The target was the archaeal protein eL30, a component of the large ribosomal subunit.

Target sequence: MDMDRALKIAMRTGKVLLGAKEAIKSIKRGQAKVVVVASNCPSWIKEKLEGVKVIEYDGLNTELGPACGKPFAVSVLTIVDPGESGLVKGKEG

The starting design was an 85-residue minibinder: MELRVEIEDGFDALDVYERLQGLVLRELRGARMRRSPGRIRARSPELEVELALEDERLRVRARLRGGSERARRLFEEMVAIVRAR

Structure prediction before any mutation:
């Protein structure tokens, strides 16, 4: 599945949180299913994303934001509910 | 009118930087602008903005000089982004 398409489906049919702070909070709350990071996400951020599946988006933060339909860069986002996107089901494919 | 803030939580700093940078690039398109990784400075007659993300912290400086409603609204949106964290 094209990652851009999957992200748009998750935004439309699921629950996605944007930002590094929301990712950390959702991990601590046990709500994070998968965290997606841009290819240029700072290492000091990635090092803190423990206890959750992390997927690296094949693109910069300036590409990940628009992939989610946002007019700003996004380095980190969190899938709380994948909806119909299939993002959490990667093991099945 | 002036906004001068330092955000010391690295997660907030990154998030706020990305939101403010997006706003500046969209709304100050005609301004005199300099960009580099983690840094942007935009200057127009009505609004000056400087963002610097370094060492896991963000420095924000914005100065509203003009009285146009658009410039005021933009400044207020920047304040809201900083305060929402």
């Amino acid at each position: 599945m094209d990652m851009d398409r999957a992200l748009k489906i998750a935004m439309r049919t699921g629950k996605v949180l944007l930002g590094a702070k929301e990712a950390i909070k959702s991990i601590k709350r046990g709500q994070a299913k998968v965290v997606v990071v841009a290819s240029n996400c700072p290492s000091w951020i990635k090092e803190k994303l423990e206890g959750v599946k992390v997927i690296e988006y094949d693109g910069l933060n300036t590409e990940l934001g628009p992939a989610c339909g946002k007019p700003f860069a996004v380095s980190v986002l969190t899938i709380v509910d994948p909806g119909e996107s299939g993002l959490v089901k990667g093991k099945e494919g | 009118m002036e906004l001068r803030v330092e955000i010391e939580d690295g997660f907030d700093a990154l998030d706020v930087y990305e939101r403010l940078q997006g706003l500046v690039l969209r709304e100050l398109r005609g301004a005199r602008m300099r960009r580099s990784p983690g840094r942007i400075r935009a200057r127009s007659p009505e609004l000056e903005v400087e963002l610097a993300l370094e060492d896991e912290r963000l420095r924000v400086r914005a100065r509203l000089r003009g009285g146009s409603e658009r410039a005021r609204r933009l400044f207020e949106e920047m304040v809201a982004i900083v305060r929402a964290r």

The site combined a largely hydrophobic patch on the target's helices (A20, I24, W44 and I45), bordered by K21 and K48, with N61 and a loop running from P71 to S75. The binder's first helix made most of the starting contacts, joined by its loop residues D9 and E56. All structures were modeled, and every binding effect was predicted from them rather than measured.

For the first variant, R26F, the predicted binding call was essentially no change. In the binder's first helix, R26 had rested against target P71 and hydrogen-bonded to its backbone, whereas phenylalanine made no lasting contact. This suggested that the P71 interaction contributed little, and the starting design remained the current lead.

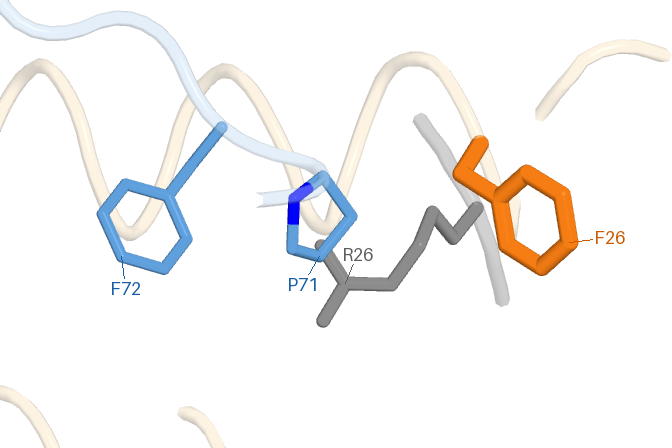
R26F beside target P71 and F72, with the old side chain in gray, the new one in orange and target residues in blue. In every panel, a dashed line is a polar contact in that particular model; some don't hold up in repeat predictions, and the text doesn't count them.

The L14V mutation was predicted to help binding. Leucine at this first-helix position had touched only target I45, while valine met both W44 and I45, and binder F11 also gained contact with W44. The shorter, branched side chain may have let the helix settle more closely against the hydrophobic patch. This variant became the current lead.

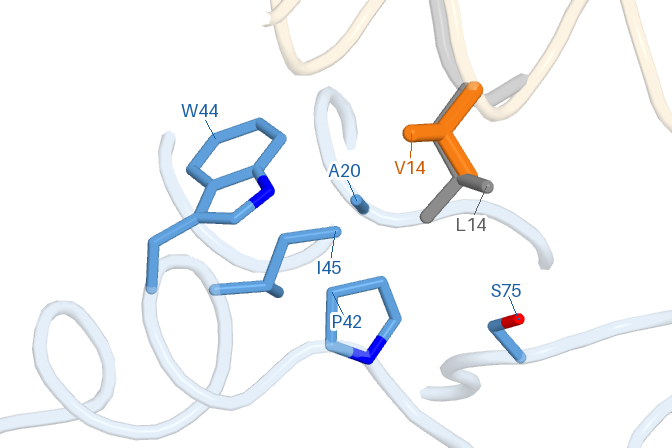
L14V with target A20, P42, W44, I45 and S75.

The computed outcome of D12E was no real change in binding. Both side chains lay against target K21 from the first helix, so lengthening the acid while keeping its charge apparently made little difference. The mutation was not kept.

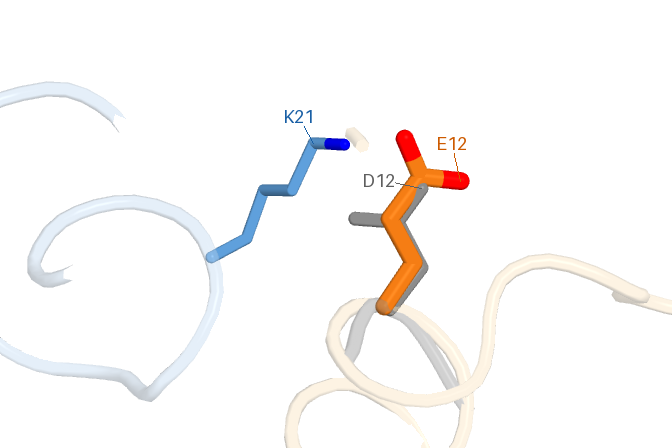
D12E beside target K21.

D9W and V14I, when placed together in the current lead, shifted predicted binding very unfavorably. Loop residue D9 had formed a salt bridge with target K21, and V14 had contacted target W44 and I45. The variant could not be placed reliably on the target, so there were no new contacts to distinguish the effect of lost charge from that of added bulk.

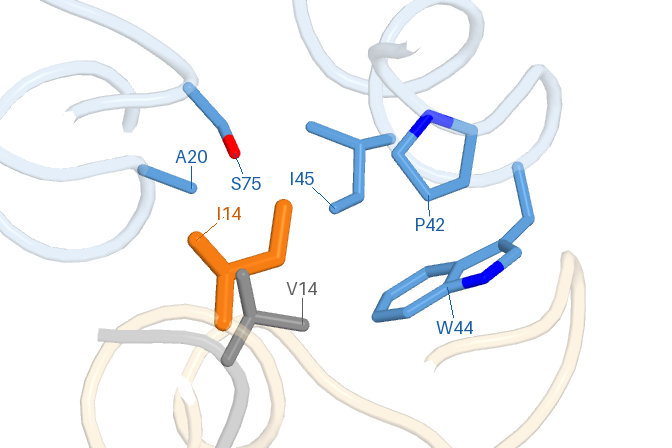
V14I with target A20, P42, W44, I45 and S75.

The predicted binding call for D15A was a large loss. From the first helix, D15 had nestled against target G19 and A20 and hydrogen-bonded to the backbone of A20 and K21. Alanine held no stable contact, and a new salt bridge from binder D12 to target K21 did not compensate. A carboxylate suits the exposed backbone amides at the start of a helix, which was probably the role of D15 here.

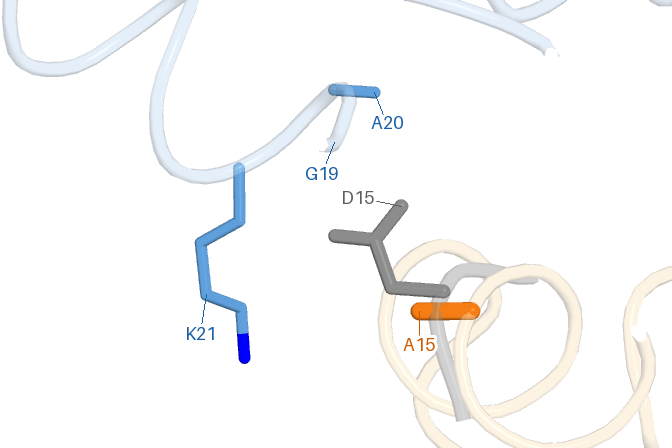
D15A with target G19, A20 and K21.

The combined D15H and E56Y change was predicted to hurt binding severely. It replaced both the backbone-binding aspartate and the loop glutamate that had leaned on target W44, and no dependable binding arrangement emerged. Loss of the D15 carboxylate was a plausible cause, given the alanine result, although the effect of E56Y could not be separated.

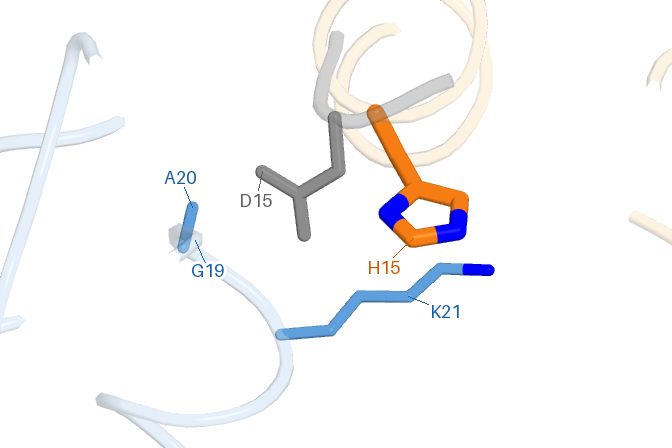
D15H with target G19, A20 and K21.

The modeled outcome of D9N was a loss of binding. Asparagine resembles aspartate in size but is uncharged, and it gave up the salt bridge to target K21 without finding another partner. Binder D12 formed a bridge to that lysine instead, yet the result suggested that a charge in the loop had value of its own.

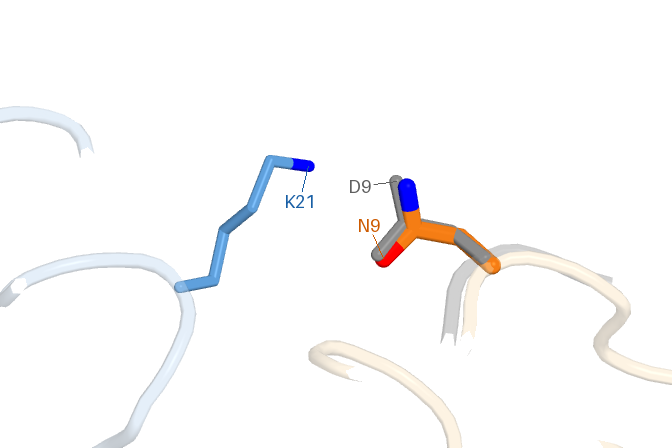
D9N beside target K21.

Introducing F11V and R26I into the current lead shifted predicted binding unfavorably. In the first helix, F11 had spanned target A20, K21, I24, W44, I45 and K48, but valine no longer reached W44 or I45. Binder I26 stayed against target P71 without the hydrogen bond, and the salt bridge to target K21 passed from binder D9 to D12. Reduced coverage of the hydrophobic patch was a likely contributor, though neither mutation was isolated.

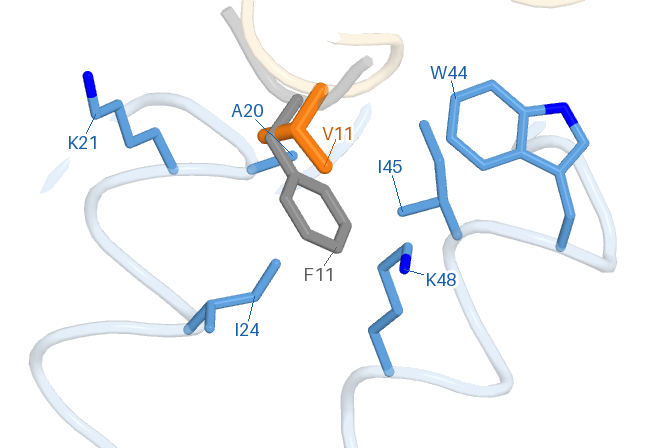
F11V among target A20, K21, I24, W44, I45 and K48.

For F11L with R26H, the computed binding call was a large loss. Leucine retained the target neighbors of phenylalanine, histidine lost contact with target P71, and binder D12 gained a salt bridge to target K21. These contacts did not explain the size of the loss. Since losing P71 had been tolerated in R26F, leucine may have filled the patch less well than an aromatic ring.

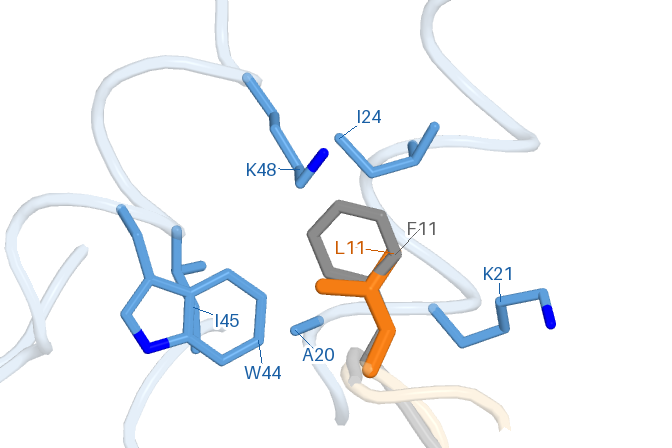
F11L among target A20, K21, I24, W44, I45 and K48.

The D15S mutation was expected to hurt binding greatly. Serine maintained none of the aspartate's contacts with target G19, A20 and K21, although binder D12 again bridged to K21. A small, neutral hydroxyl seemed unable to replace a carboxylate against this stretch of backbone.

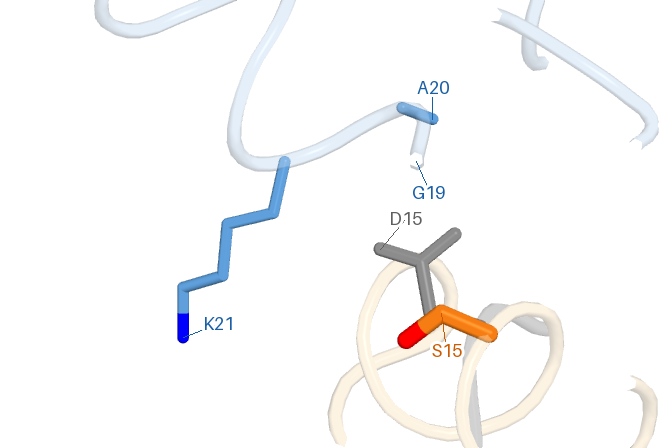
D15S with target G19, A20 and K21.

The predicted outcome of D15E with R26I was a large loss of binding. Glutamate only grazed target L18, G19 and K21, without the backbone hydrogen bonds, and isoleucine kept only nonpolar contact with target P71. Elsewhere, binder E18 lost its close fit against target S75, while the bridge from binder D12 to target K21 reappeared. Assuming position 15 was mainly responsible, side-chain length mattered there as well as charge.

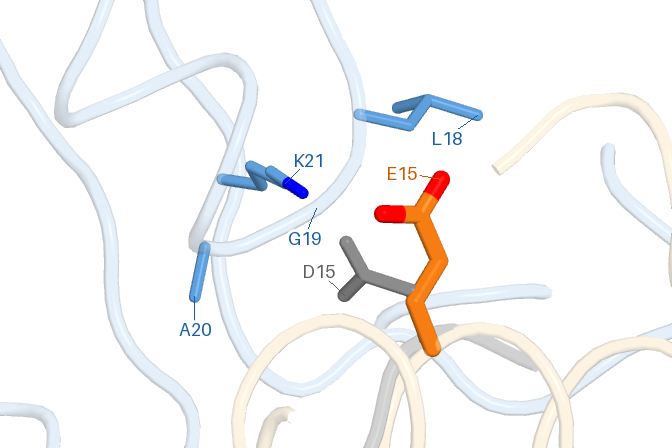
D15E with target L18, G19, A20 and K21.

E56P, when placed in the current lead, moved modeled binding in an unfavorable direction. Glutamate had lain against target W44, whereas proline made no persistent contact. Its short ring may have lacked the reach to cover the tryptophan, or its rigidity may have reshaped the binder loop.

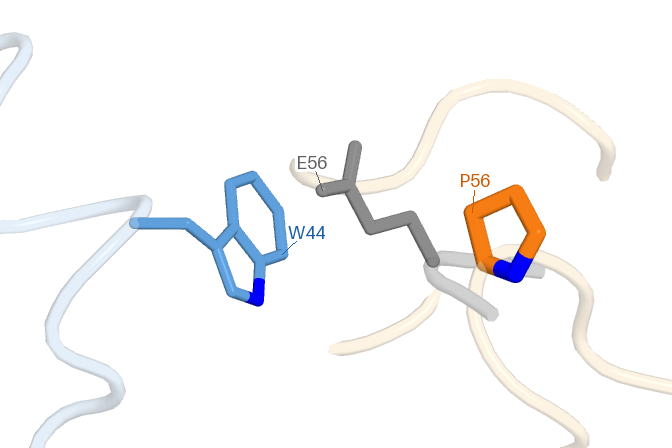
E56P beside target W44.

The binding call for E18V was a large predicted loss. From the first helix, E18 had hydrogen-bonded to target N61 and S75, including the S75 backbone, while lying along A73, V74 and S75. With valine, the binder had no well-defined position on the target, probably because a nonpolar side chain could not sustain this polar network.

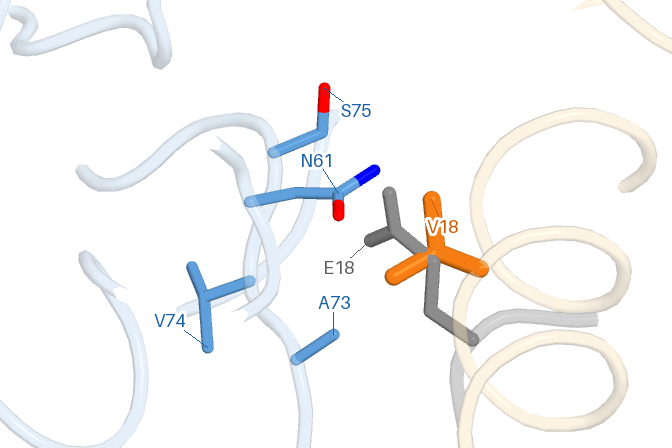
E18V with target N61, A73, V74 and S75.

Together, F11Y and D15Y were predicted to hurt binding substantially. Binder Y11 kept most of the phenylalanine's contacts but lost target K48, while Y15 touched only target L18 and made no backbone hydrogen bonds. Binder D12 again paired with target K21. The result fitted the earlier sensitivity of position 15 and left the effect of F11Y alone unresolved.

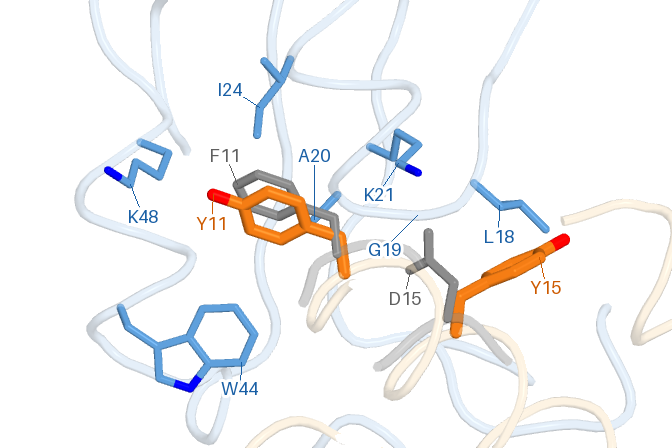
F11Y and D15Y with target L18, G19, A20, K21, I24, W44 and K48.

The computed outcome of V14I with E56I was a large loss of binding. Binder I14 contacted target P42 and I45 rather than W44 and I45, I56 preserved the loop's contact with W44, and D12 gained the bridge to target K21. Such modest changes did not readily account for the result. Extra bulk at position 14 may have been unfavorable, as it seemed with leucine, but a branched residue in the loop could also have contributed.

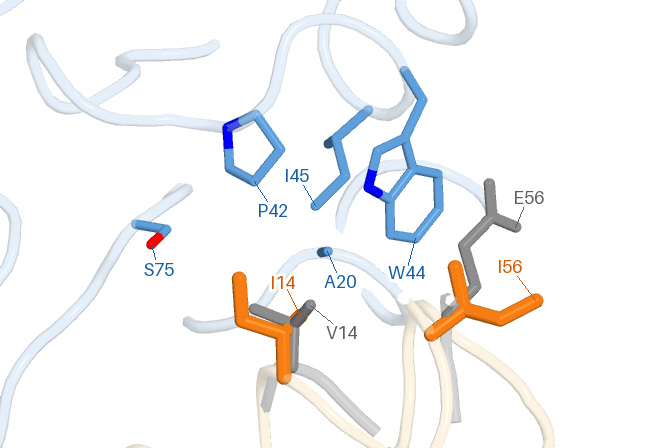
V14I and E56I with target A20, P42, W44, I45 and S75.

D12E and E18D, when placed in the current lead, shifted predicted binding favorably. Binder E12 added a salt bridge to its contact with target K21, and D18 preserved the glutamate's interactions with target N61 and A73 to S75. Elsewhere in the binder, Q21 in the first helix gained a hydrogen bond to target N61 and L53 in the fourth strand met target W44, while F11 lost W44 and R26 no longer rested against target P71.

The shorter acid may have drawn the helix closer to the target loop. D12E alone had been neutral, which pointed toward E18D, but the two could have acted jointly. This variant became the current lead, carrying both mutations along with L14V.

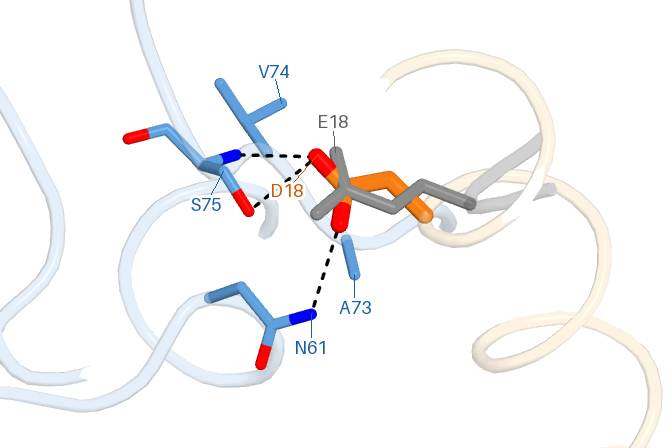
E18D with target N61, A73, V74 and S75.

The predicted binding call for E56R was no appreciable change. Arginine lay against target W44 as glutamate had, while binder F11 regained contact with that tryptophan and binder V14 and L53 lost it. Tolerance of a charge reversal suggested that a long, flexible side chain mattered more here than the sign of its charge. The current lead kept E56.

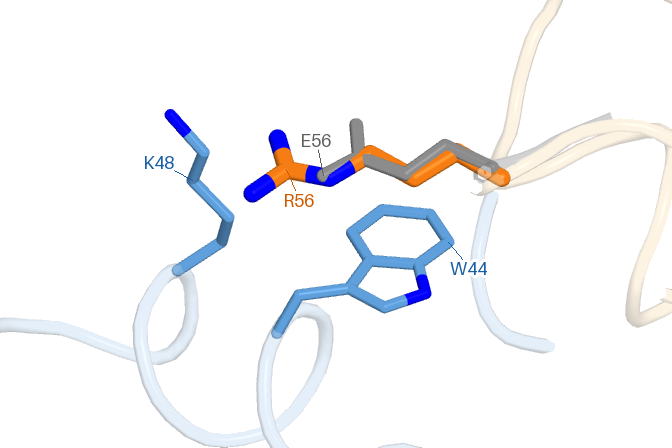
E56R beside target W44 and K48.

The paired F11D and D15E change was expected to hurt binding severely. Binder D11 touched target K21 and formed a salt bridge with K48, but abandoned A20, I24 and I45. Binder E15 kept the backbone hydrogen bonds this time, although it lay against target G19 and K21 rather than G19 and A20. Lost hydrophobic burial and a poorer fit of the longer acid could each have played a part.

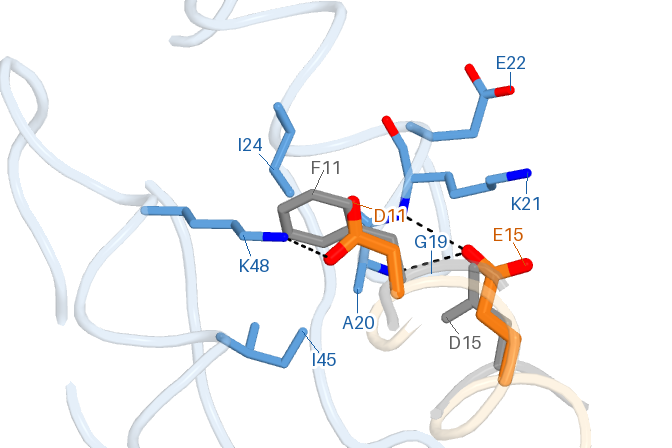
F11D and D15E with target G19, A20, K21, E22, I24, I45 and K48.

The best design overall carried D12E, L14V and E18D. Its interface was modeled with confidence, and it was predicted to bind better than the starting design.

Final sequence: MELRVEIEDGFEAVDVYDRLQGLVLRELRGARMRRSPGRIRARSPELEVELALEDERLRVRARLRGGSERARRLFEEMVAIVRAR

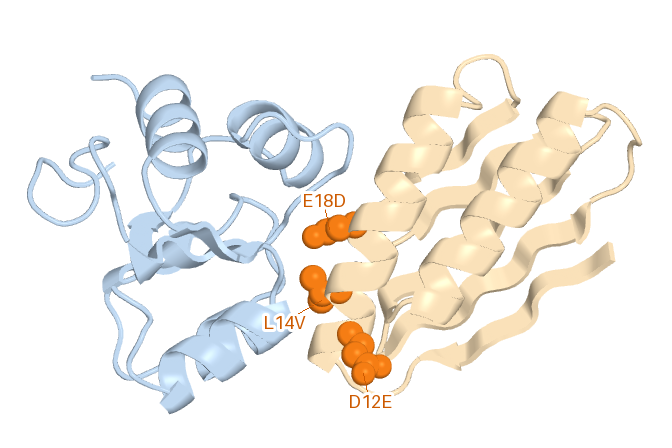
The final complex, with the target in pale blue, the binder in pale orange and the side chains changed by D12E, L14V and E18D as orange spheres.

Taken together, the predictions favored a binder helix presenting two short acids beside a hydrophobic pair. Aspartate at position 15 engaged the backbone of target A20 and K21, and every variant that replaced it fared far worse. Position 18 called for an acid able to hydrogen-bond to target N61 and S75, with aspartate preferred when accompanied by E12. Against the hydrophobic patch, the favored residues were phenylalanine at position 11, although it was only ever replaced alongside other mutations, and a compact valine at position 14.

Around this core, the predictions favored a negative charge at binder position 9, facing target K21, and a long, flexible side chain at position 56, against target W44. Position 26 appeared less demanding. They argued against removing the carboxylate at positions 9, 15 or 18 and against proline at position 56. Less conclusively, because the evidence came largely from paired mutations, they also argued against lengthening the acid at position 15, enlarging position 14, or placing a smaller or charged residue at position 11.